Edits to a nanobody designed against Bacillaceae ALG13

Target, UDP-N-acetylglucosamine transferase subunit ALG13 from Bacillaceae: MIIQKEIEIMVQHIIRELIVEFGKCETEAKELIKKSGAVKSLMEDPIGFHESPYHWALSILTDADDLETLEKYLSQQ

Starting nanobody (VHH): EVQLVESGGGLVQPGGSLTLSCAASGSTISNDGMAWYRQAPGKKRELVAGIGKTGSTLYMDSVKGRFTISRDNAKNSVYLQMNSLRAEDTAVYYCAALVRLGRFDIQLYWGQGTLVTVSS

The predicted pose of the binder on its target:
């Protein structure tokens, strides 16, 4: 399905962002995305496809209350 | 607009205690991550303590056991209890908040800072 493929592509971009910018390993990144409900959110409201992978990653980390990751990243900005 | 106002700084002797307060206005912070940072002269701003929306806490190693971060959602405020103060704790202390304004709109706000001087 076209929308399922688009979701898969967006998820891969979010994984890369979590790894590259936020210092996660692949397993951690996949678990964060799973717990966030991002796949369900993209299926229910396609406006999320217009949002950058960076803002998705930040939202996912905030929802997870991943204080250590967020404070480490933001203190370096 | 969200505003954070710190208070409680001052001059204190080594071994003394202070309580810093951070009052938020313009938004309720009960569901947001909050933190205290400090900046000593000539140094980079550093995280001191953080408190998450679930109540989880994080402390830098040098303040563990001496400082306690807490939140009072009824007063829309966050606190830093500082005990057993040392000269190296001298810094301007800043309150910071990660405020969720929308699904993807998460903004970092800073207070203006309050000075803590630990000196004989």
């Amino acid at each position: 399905m076209i929308i399922q493929k688009e979701i898969e592509i967006m998820v891969q971009h979010i994984i890369r962002e979590l790894i590259v910018e936020f210092g996660k390993c692949e397993t951690e990144a996949k678990e964060l995305i799973k717990k966030s409900g991002a796949v369900k959110s993209l299926m229910e409201d396609p406006i999320g496809f217009h949002e950058s992978p960076y803002h998705w990653a930040l939202s996912i980390l905030t929802d997870a209350d991943d204080l250590e990751t967020l404070e480490k990243y933001l203190s370096q900005q | 607009e969200v505003q954070l106002v710190e208070s409680g700084g001052g001059l204190v002797q080594p071994g003394g205690s202070l309580t810093l307060s951070c009052a938020a206005s313009g938004s309720t912070i009960s569901n947001d991550g909050m933190a205290w940072y400090r900046q000593a002269p000539g140094k980079k701003r550093e995280l001191v303590a953080g408190i998450g929306k679930t109540g989880s806490t994080l402390y830098m190693d040098s303040v563990k056991g001496r400082f306690t971060i807490s939140r009072d959602n009824a007063k829309n405020s966050v606190y830093l209890q500082m005990n057993s103060l040392r000269a190296e704790d001298t810094a301007v202390y800043y309150c910071a908040a990660l405020v969720r304004l929308g699904r993807f709109d998460i903004q970092l706000y800073w207070g203006q800072g309050t000075l803590v001087t630990v000196s004989s």

The site was largely helical, with acidic residues (D63, D65, E71) beside hydrophobic ones (W56, L67, L74). In the starting model, the binder's CDR3 lay mainly along target residues 51 to 63, CDR2 covered 62 to 68, and the framework met E71 and S75. Numbering is sequential along each chain and follows no antibody scheme.

None of these binders was made or assayed, and all structures and effects on binding are predictions. Each variant was built from and compared with the template, the best design up to that point. Edited positions always belong to the binder.

The first variant, G to D at position 52 in CDR2, underperformed the starting design in silico. The glycine had only grazed target D65 and L67, and the aspartate variant could not be placed reliably. Crowding or repulsion from D65 may have been responsible.

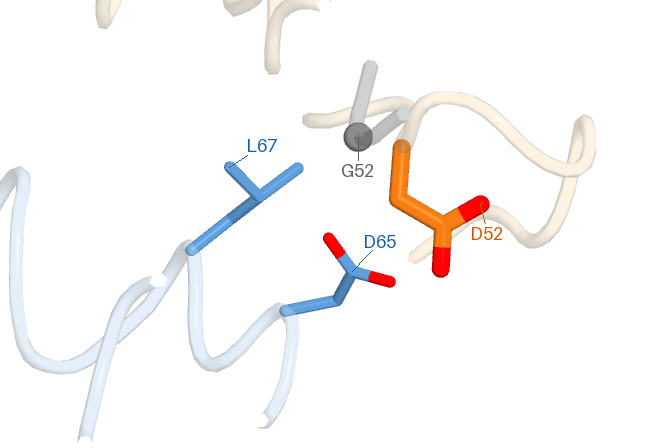
G to D at position 52 is shown near target D65 and L67, with the old side chain gray, the new one orange and target residues blue. Dashes in these pictures mark polar contacts in a single prediction; the text goes by what most predictions agree on, which may be fewer bonds.

F to V at position 104 in CDR3 outperformed the template in silico and was carried forward. The phenylalanine had rested against target E51, H55, W56 and S59, and valine kept all but S59. Neighboring binder R103 gained contacts with target S41 and W56 and a hydrogen bond to the S36 backbone, while binder S56 lost its bond to target D65. The smaller side chain may have let the loop settle differently.

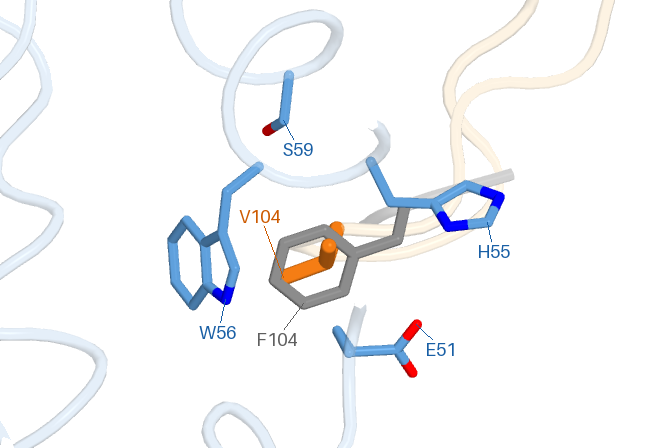
F to V at position 104 is shown with target E51, H55, W56 and S59.

With R to L at position 100 in CDR3, the design underperformed by a wide margin. The arginine had formed a salt bridge with target D63 and hydrogen bonds with S59. A leucine side chain can do neither, which may explain why no dependable binding mode emerged.

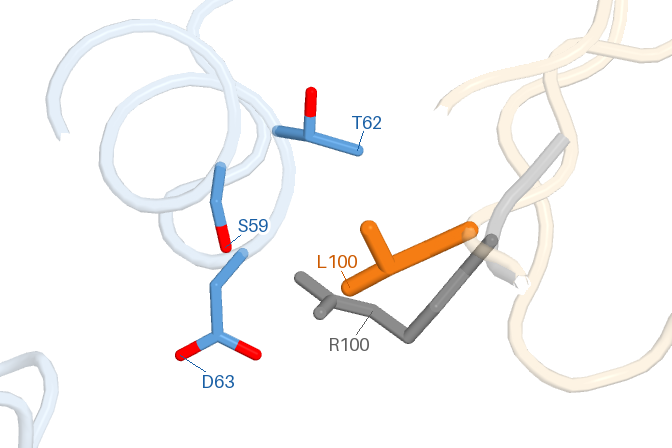
R to L at position 100 appears beside target S59, T62 and D63.

A to D at position 35 in CDR1 greatly underperformed in silico. The alanine had been in marginal contact with target E71, and the variant's placement was uncertain. A carboxylate so near that glutamate would plausibly be repelled.

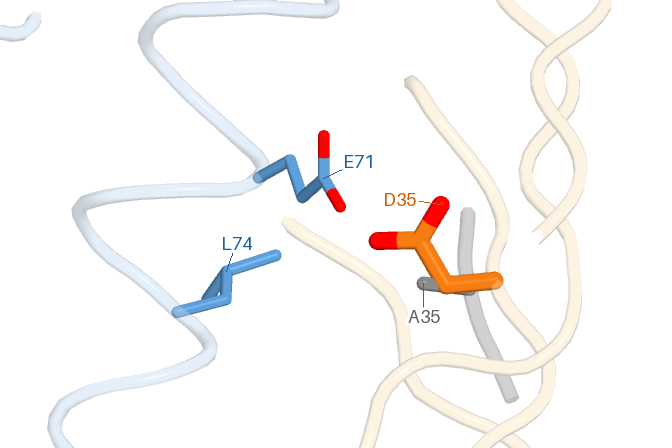
A to D at position 35 is drawn with target E71 and L74.

A variant combining G to W at position 50 and S to N at position 56, both in CDR2, with L to W at position 98 in CDR3 underperformed the template. Binder W50 reached target L67, L70 and E71, and N56 touched target L67 and bonded to the D65 backbone. However, position 98 lost target L70 while keeping L74, and binder Y37 lost its hydrogen bond to target E71. The added contacts brought no net benefit, and no single edit could be blamed.

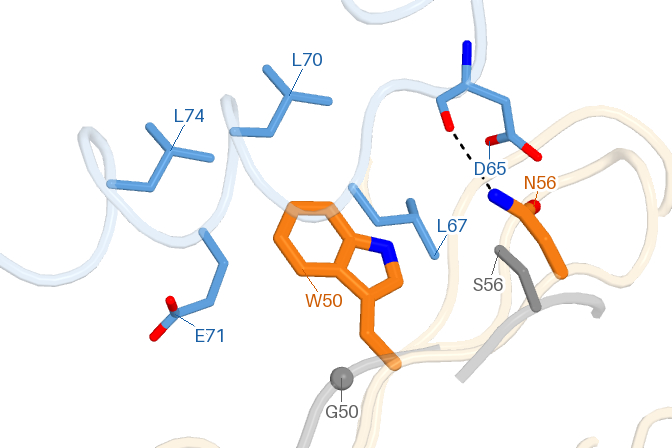
G to W at position 50 and S to N at position 56 are shown with target D65, L67, L70, E71 and L74.

G to P at position 50, S to T at position 56 and I to R at position 106 together outperformed the template in silico, and all three were kept. In CDR2, where glycine and serine had made only glancing contact, P50 sat against target L67 and L74, and T56 against L67. In CDR3, R106 gave up the isoleucine's contact with target L58, retained S59 and T62, and added a hydrogen bond to S59 and a salt bridge with D63. Binder Y37 and L47 traded contacts with target E71 for L74. Both hydrophobic fit and charge pairing could have contributed.

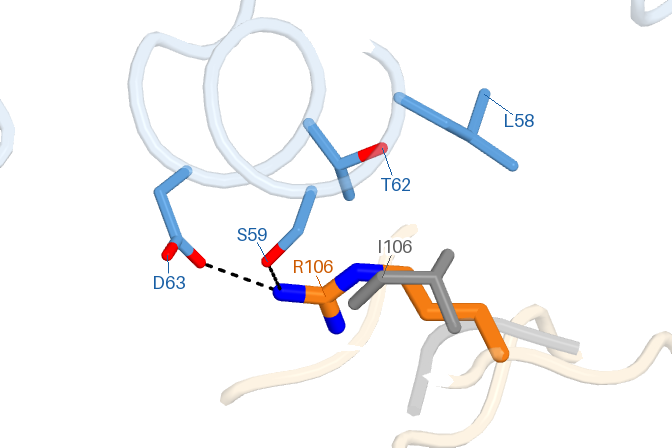
I to R at position 106 is shown among target L58, S59, T62 and D63.

The combination of G to E at position 52, R to Q at position 106 and L to H at position 108 underperformed severely, and its orientation on the target was unresolved. It put an acid near target D65, removed the charge paired with D63 and replaced the CDR3 leucine touching target Q77. Any of these may have mattered.

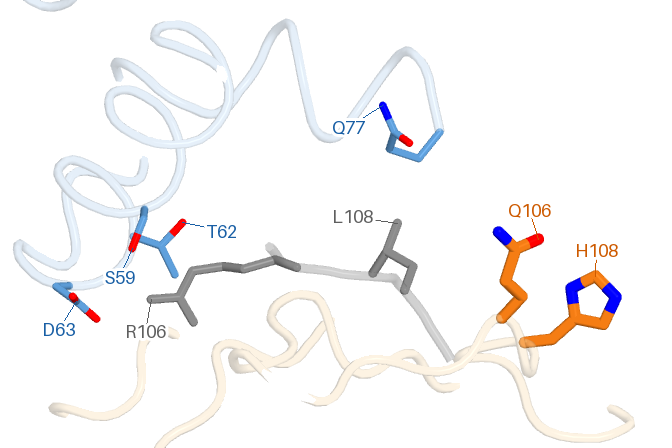
R to Q at position 106 and L to H at position 108 are overlaid on the template's pose, with target S59, T62, D63 and Q77.

The reversion P to G at position 50 strongly underperformed in silico. Without the ring that had met target L67 and L74, the binder had no reliable placement. Proline therefore mattered in this template, perhaps through packing or by stiffening the backbone, although earlier templates had docked with glycine.

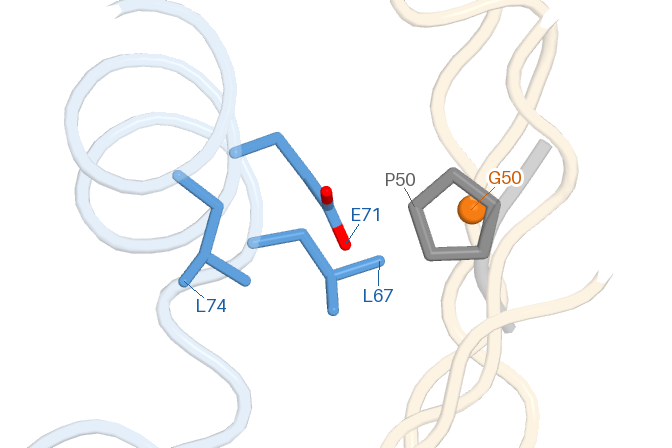
P to G at position 50 appears with target L67, E71 and L74.

Three CDR3 edits, R to Y at position 103, R to F at position 106 and L to I at position 108, roughly matched the template and were not kept. Salt bridges to target D45 and D63 disappeared. Binder Y103 instead bonded to the target S41 backbone and touched G48 and W56, F106 lay against target S59 and T62, and I108 stayed on target Q77. These contacts, with a new hydrogen bond from binder R100 to target S59, may have offset the lost charges.

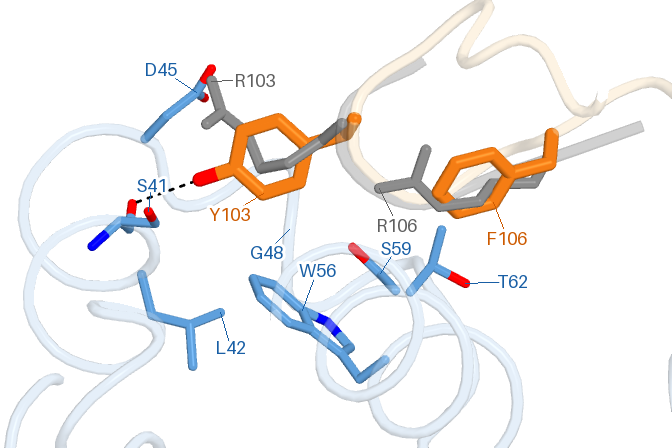
R to Y at position 103 and R to F at position 106 are shown with target residues including S41, D45, W56, S59 and T62.

T to Y at position 54 in CDR2 underperformed heavily. The threonine had hydrogen-bonded to target D65 through both backbone and side chain. The variant gave no trustworthy complex, possibly because tyrosine holds its hydroxyl too far out for that arrangement.

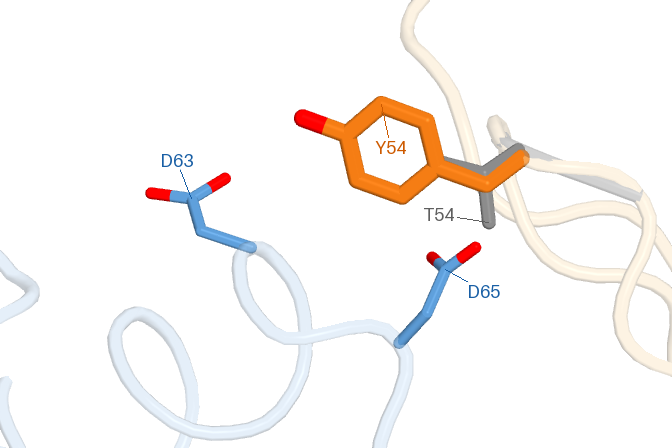
T to Y at position 54 is overlaid on the template's pose beside target D63 and D65.

When I to Y at position 51, L to K at position 98 and R to K at position 103 were combined, the design greatly underperformed in silico. In the template, I51 of CDR2 had skimmed target L67, L98 had skimmed target T62 and Y73, and R103 had engaged target D45 and W56. The variant could not be positioned with confidence, so the contacts left the cause open.

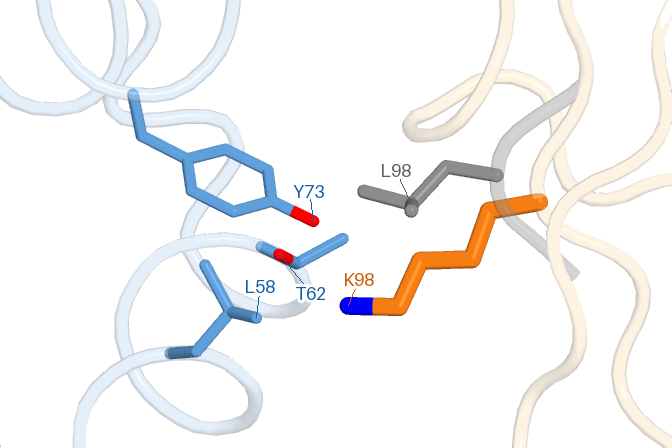
L to K at position 98 is overlaid on the template's pose near target L58, T62 and Y73.

L to R at position 58 in CDR2 underperformed by a large margin. The leucine had lain across target L67, E68 and E71. Arginine lost E68 but formed a salt bridge with E71, while binder framework residues Y37 and R45 lost target Q77 and binder L47 lost target S75. The new charge pair apparently did not compensate for the disturbance around it.

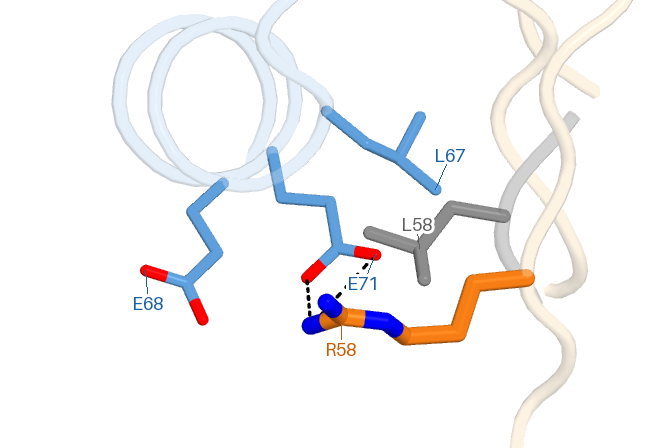
L to R at position 58 is drawn with target L67, E68 and E71.

The variant with P to Q at position 50 underperformed sharply in silico and had no well-defined binding mode. As with glycine, a flexible residue seemed a poor substitute for the compact, nonpolar ring against target L67 and L74.

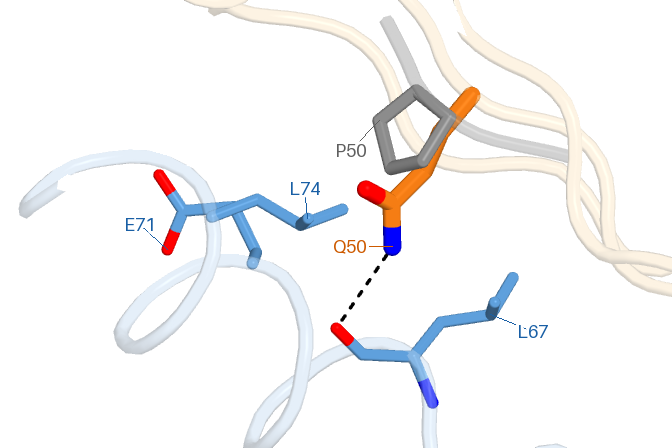
P to Q at position 50 is shown with target L67, E71 and L74.

G to D at position 52, L to F at position 58 and R to K at position 100 jointly underperformed by a wide margin. The original residues had faced target D65 and L67, the L67 to E71 stretch, and D63, respectively, and the variant's contacts could not be established. The aspartate had already been unfavorable alone, but the other edits' shares were unknown.

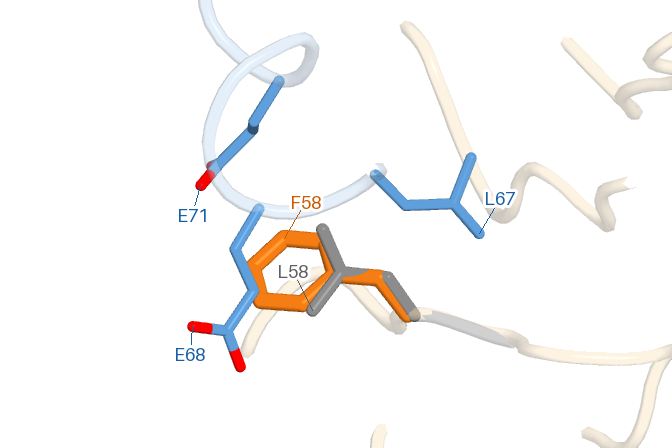
L to F at position 58 is overlaid on the template's pose with target L67, E68 and E71.

A variant carrying G to K at position 52, R to Y at position 100 and L to Q at position 108 underperformed severely and yielded no credible docking. Lysine offered a charge complementary to target D65, but also added bulk. The loss of arginine's salt bridge to target D63 and the change beside Q77 confounded the interpretation.

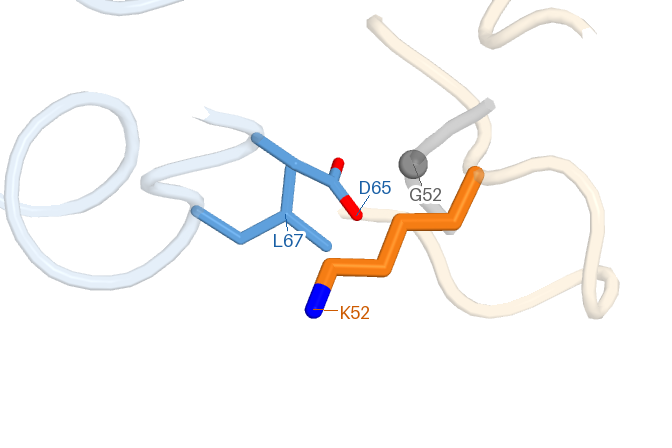
G to K at position 52 appears near target D65 and L67.

G to A at position 52 greatly underperformed in silico. Alanine, like glycine, only brushed target D65 and L67, yet the binder shifted and its framework lost contacts with target Q77 and E71. That one methyl group did this suggested a constraint of space or backbone shape, which would also fit the charged replacements.

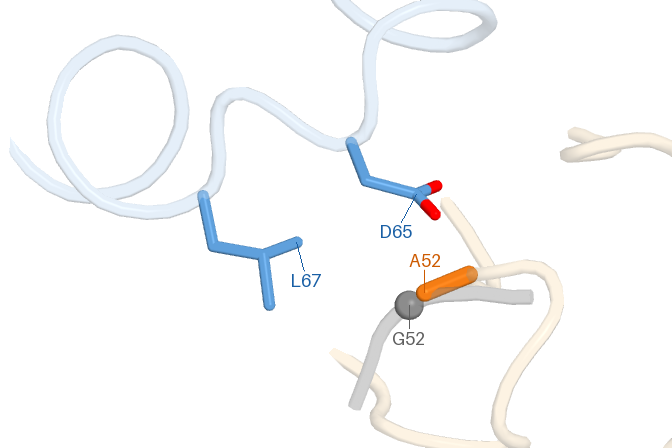
G to A at position 52 is drawn beside target D65 and L67.

G to I at position 33 in CDR1 outperformed the template in silico and replaced it. Glycine had made no consistent contact, whereas isoleucine nestled against target T62 and L67. Binder K53 gained a salt bridge with target D65 and a hydrogen bond to the T62 backbone, though binder Y37 lost target Q77. The branched hydrophobic side chain probably filled unused space.

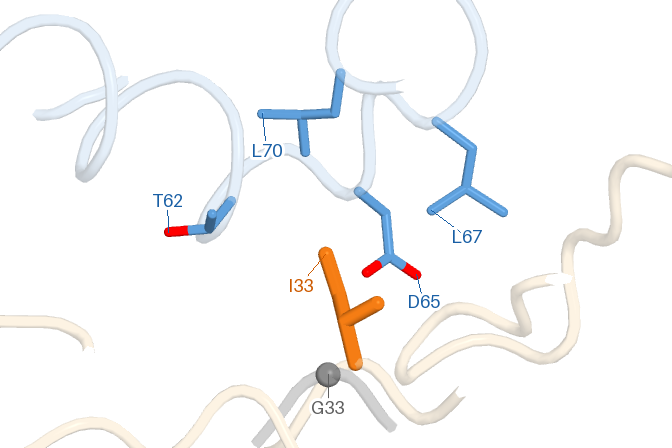
G to I at position 33 is shown with target T62, D65, L67 and L70.

Together, I to G at position 33, P to G at position 50 and T to S at position 54 strongly underperformed. The glycines scarcely reached target T62 and L67, and binder Y37 and L47 came off target L74. Serine preserved the bonds to target D65, so the lost packing was the likelier cause.

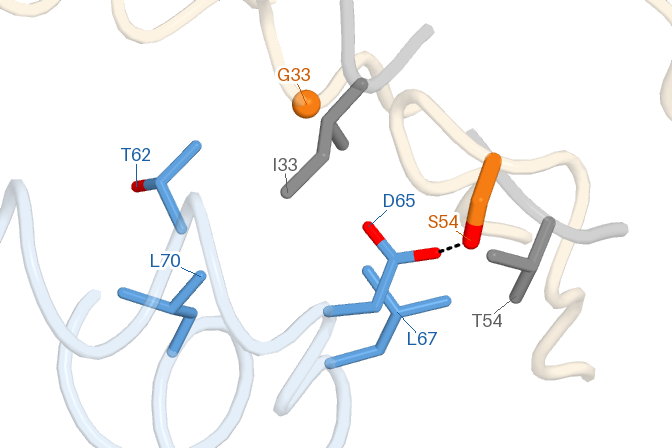
I to G at position 33 and T to S at position 54 are shown with target T62, D65, L67 and L70.

On its own, T to S at position 54 performed on a par with the template in silico and was not adopted. Both residues bonded to target D65 through backbone and hydroxyl. The threonine methyl thus seemed dispensable, which pointed to the glycines in the preceding variant.

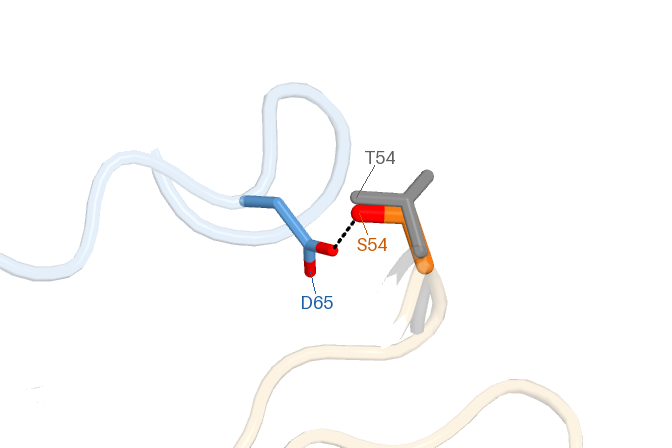
T to S at position 54 is drawn with target D65.

The best design overall carried I33, P50, T56, V104 and R106. It far outperformed the starting nanobody in silico, and its interface was predicted with confidence.

Final sequence: EVQLVESGGGLVQPGGSLTLSCAASGSTISNDIMAWYRQAPGKKRELVAPIGKTGTTLYMDSVKGRFTISRDNAKNSVYLQMNSLRAEDTAVYYCAALVRLGRVDRQLYWGQGTLVTVSS

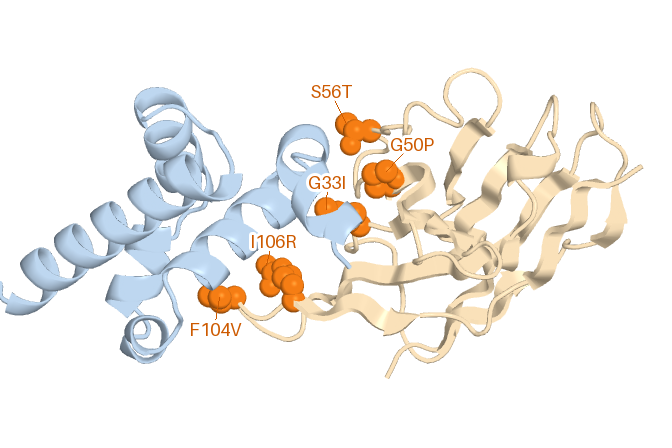
The whole final complex is shown with the target pale blue, the binder pale orange and side chains that differ from the start as orange spheres.

The predictions favored compact, nonpolar coverage of target T62, L67 and L74, supplied by binder I33 and P50. Binder T56 and L58 also met target L67, while framework Y37 and L47 met target L74. Around target D65, the favored arrangement was glycine at position 52 and a short hydroxyl side chain at 54, with the unedited K53 providing a salt bridge.

In CDR3, valine was preferred to phenylalanine at position 104, against target H55 and W56. Arginine at 106 paired with target D63, although a variant with aromatic residues at 103 and 106 did about as well. Arginine was also favored at 100, where every variant replacing it fared far worse, even though it was not among the final model's contacts.

The predictions argued against side chains at position 52, an acid at 35, glycine or glutamine in place of P50, tyrosine at 54 and arginine at 58. Despite the acidic site, an extra salt bridge did not improve predicted binding when it came with the loss of surrounding contacts.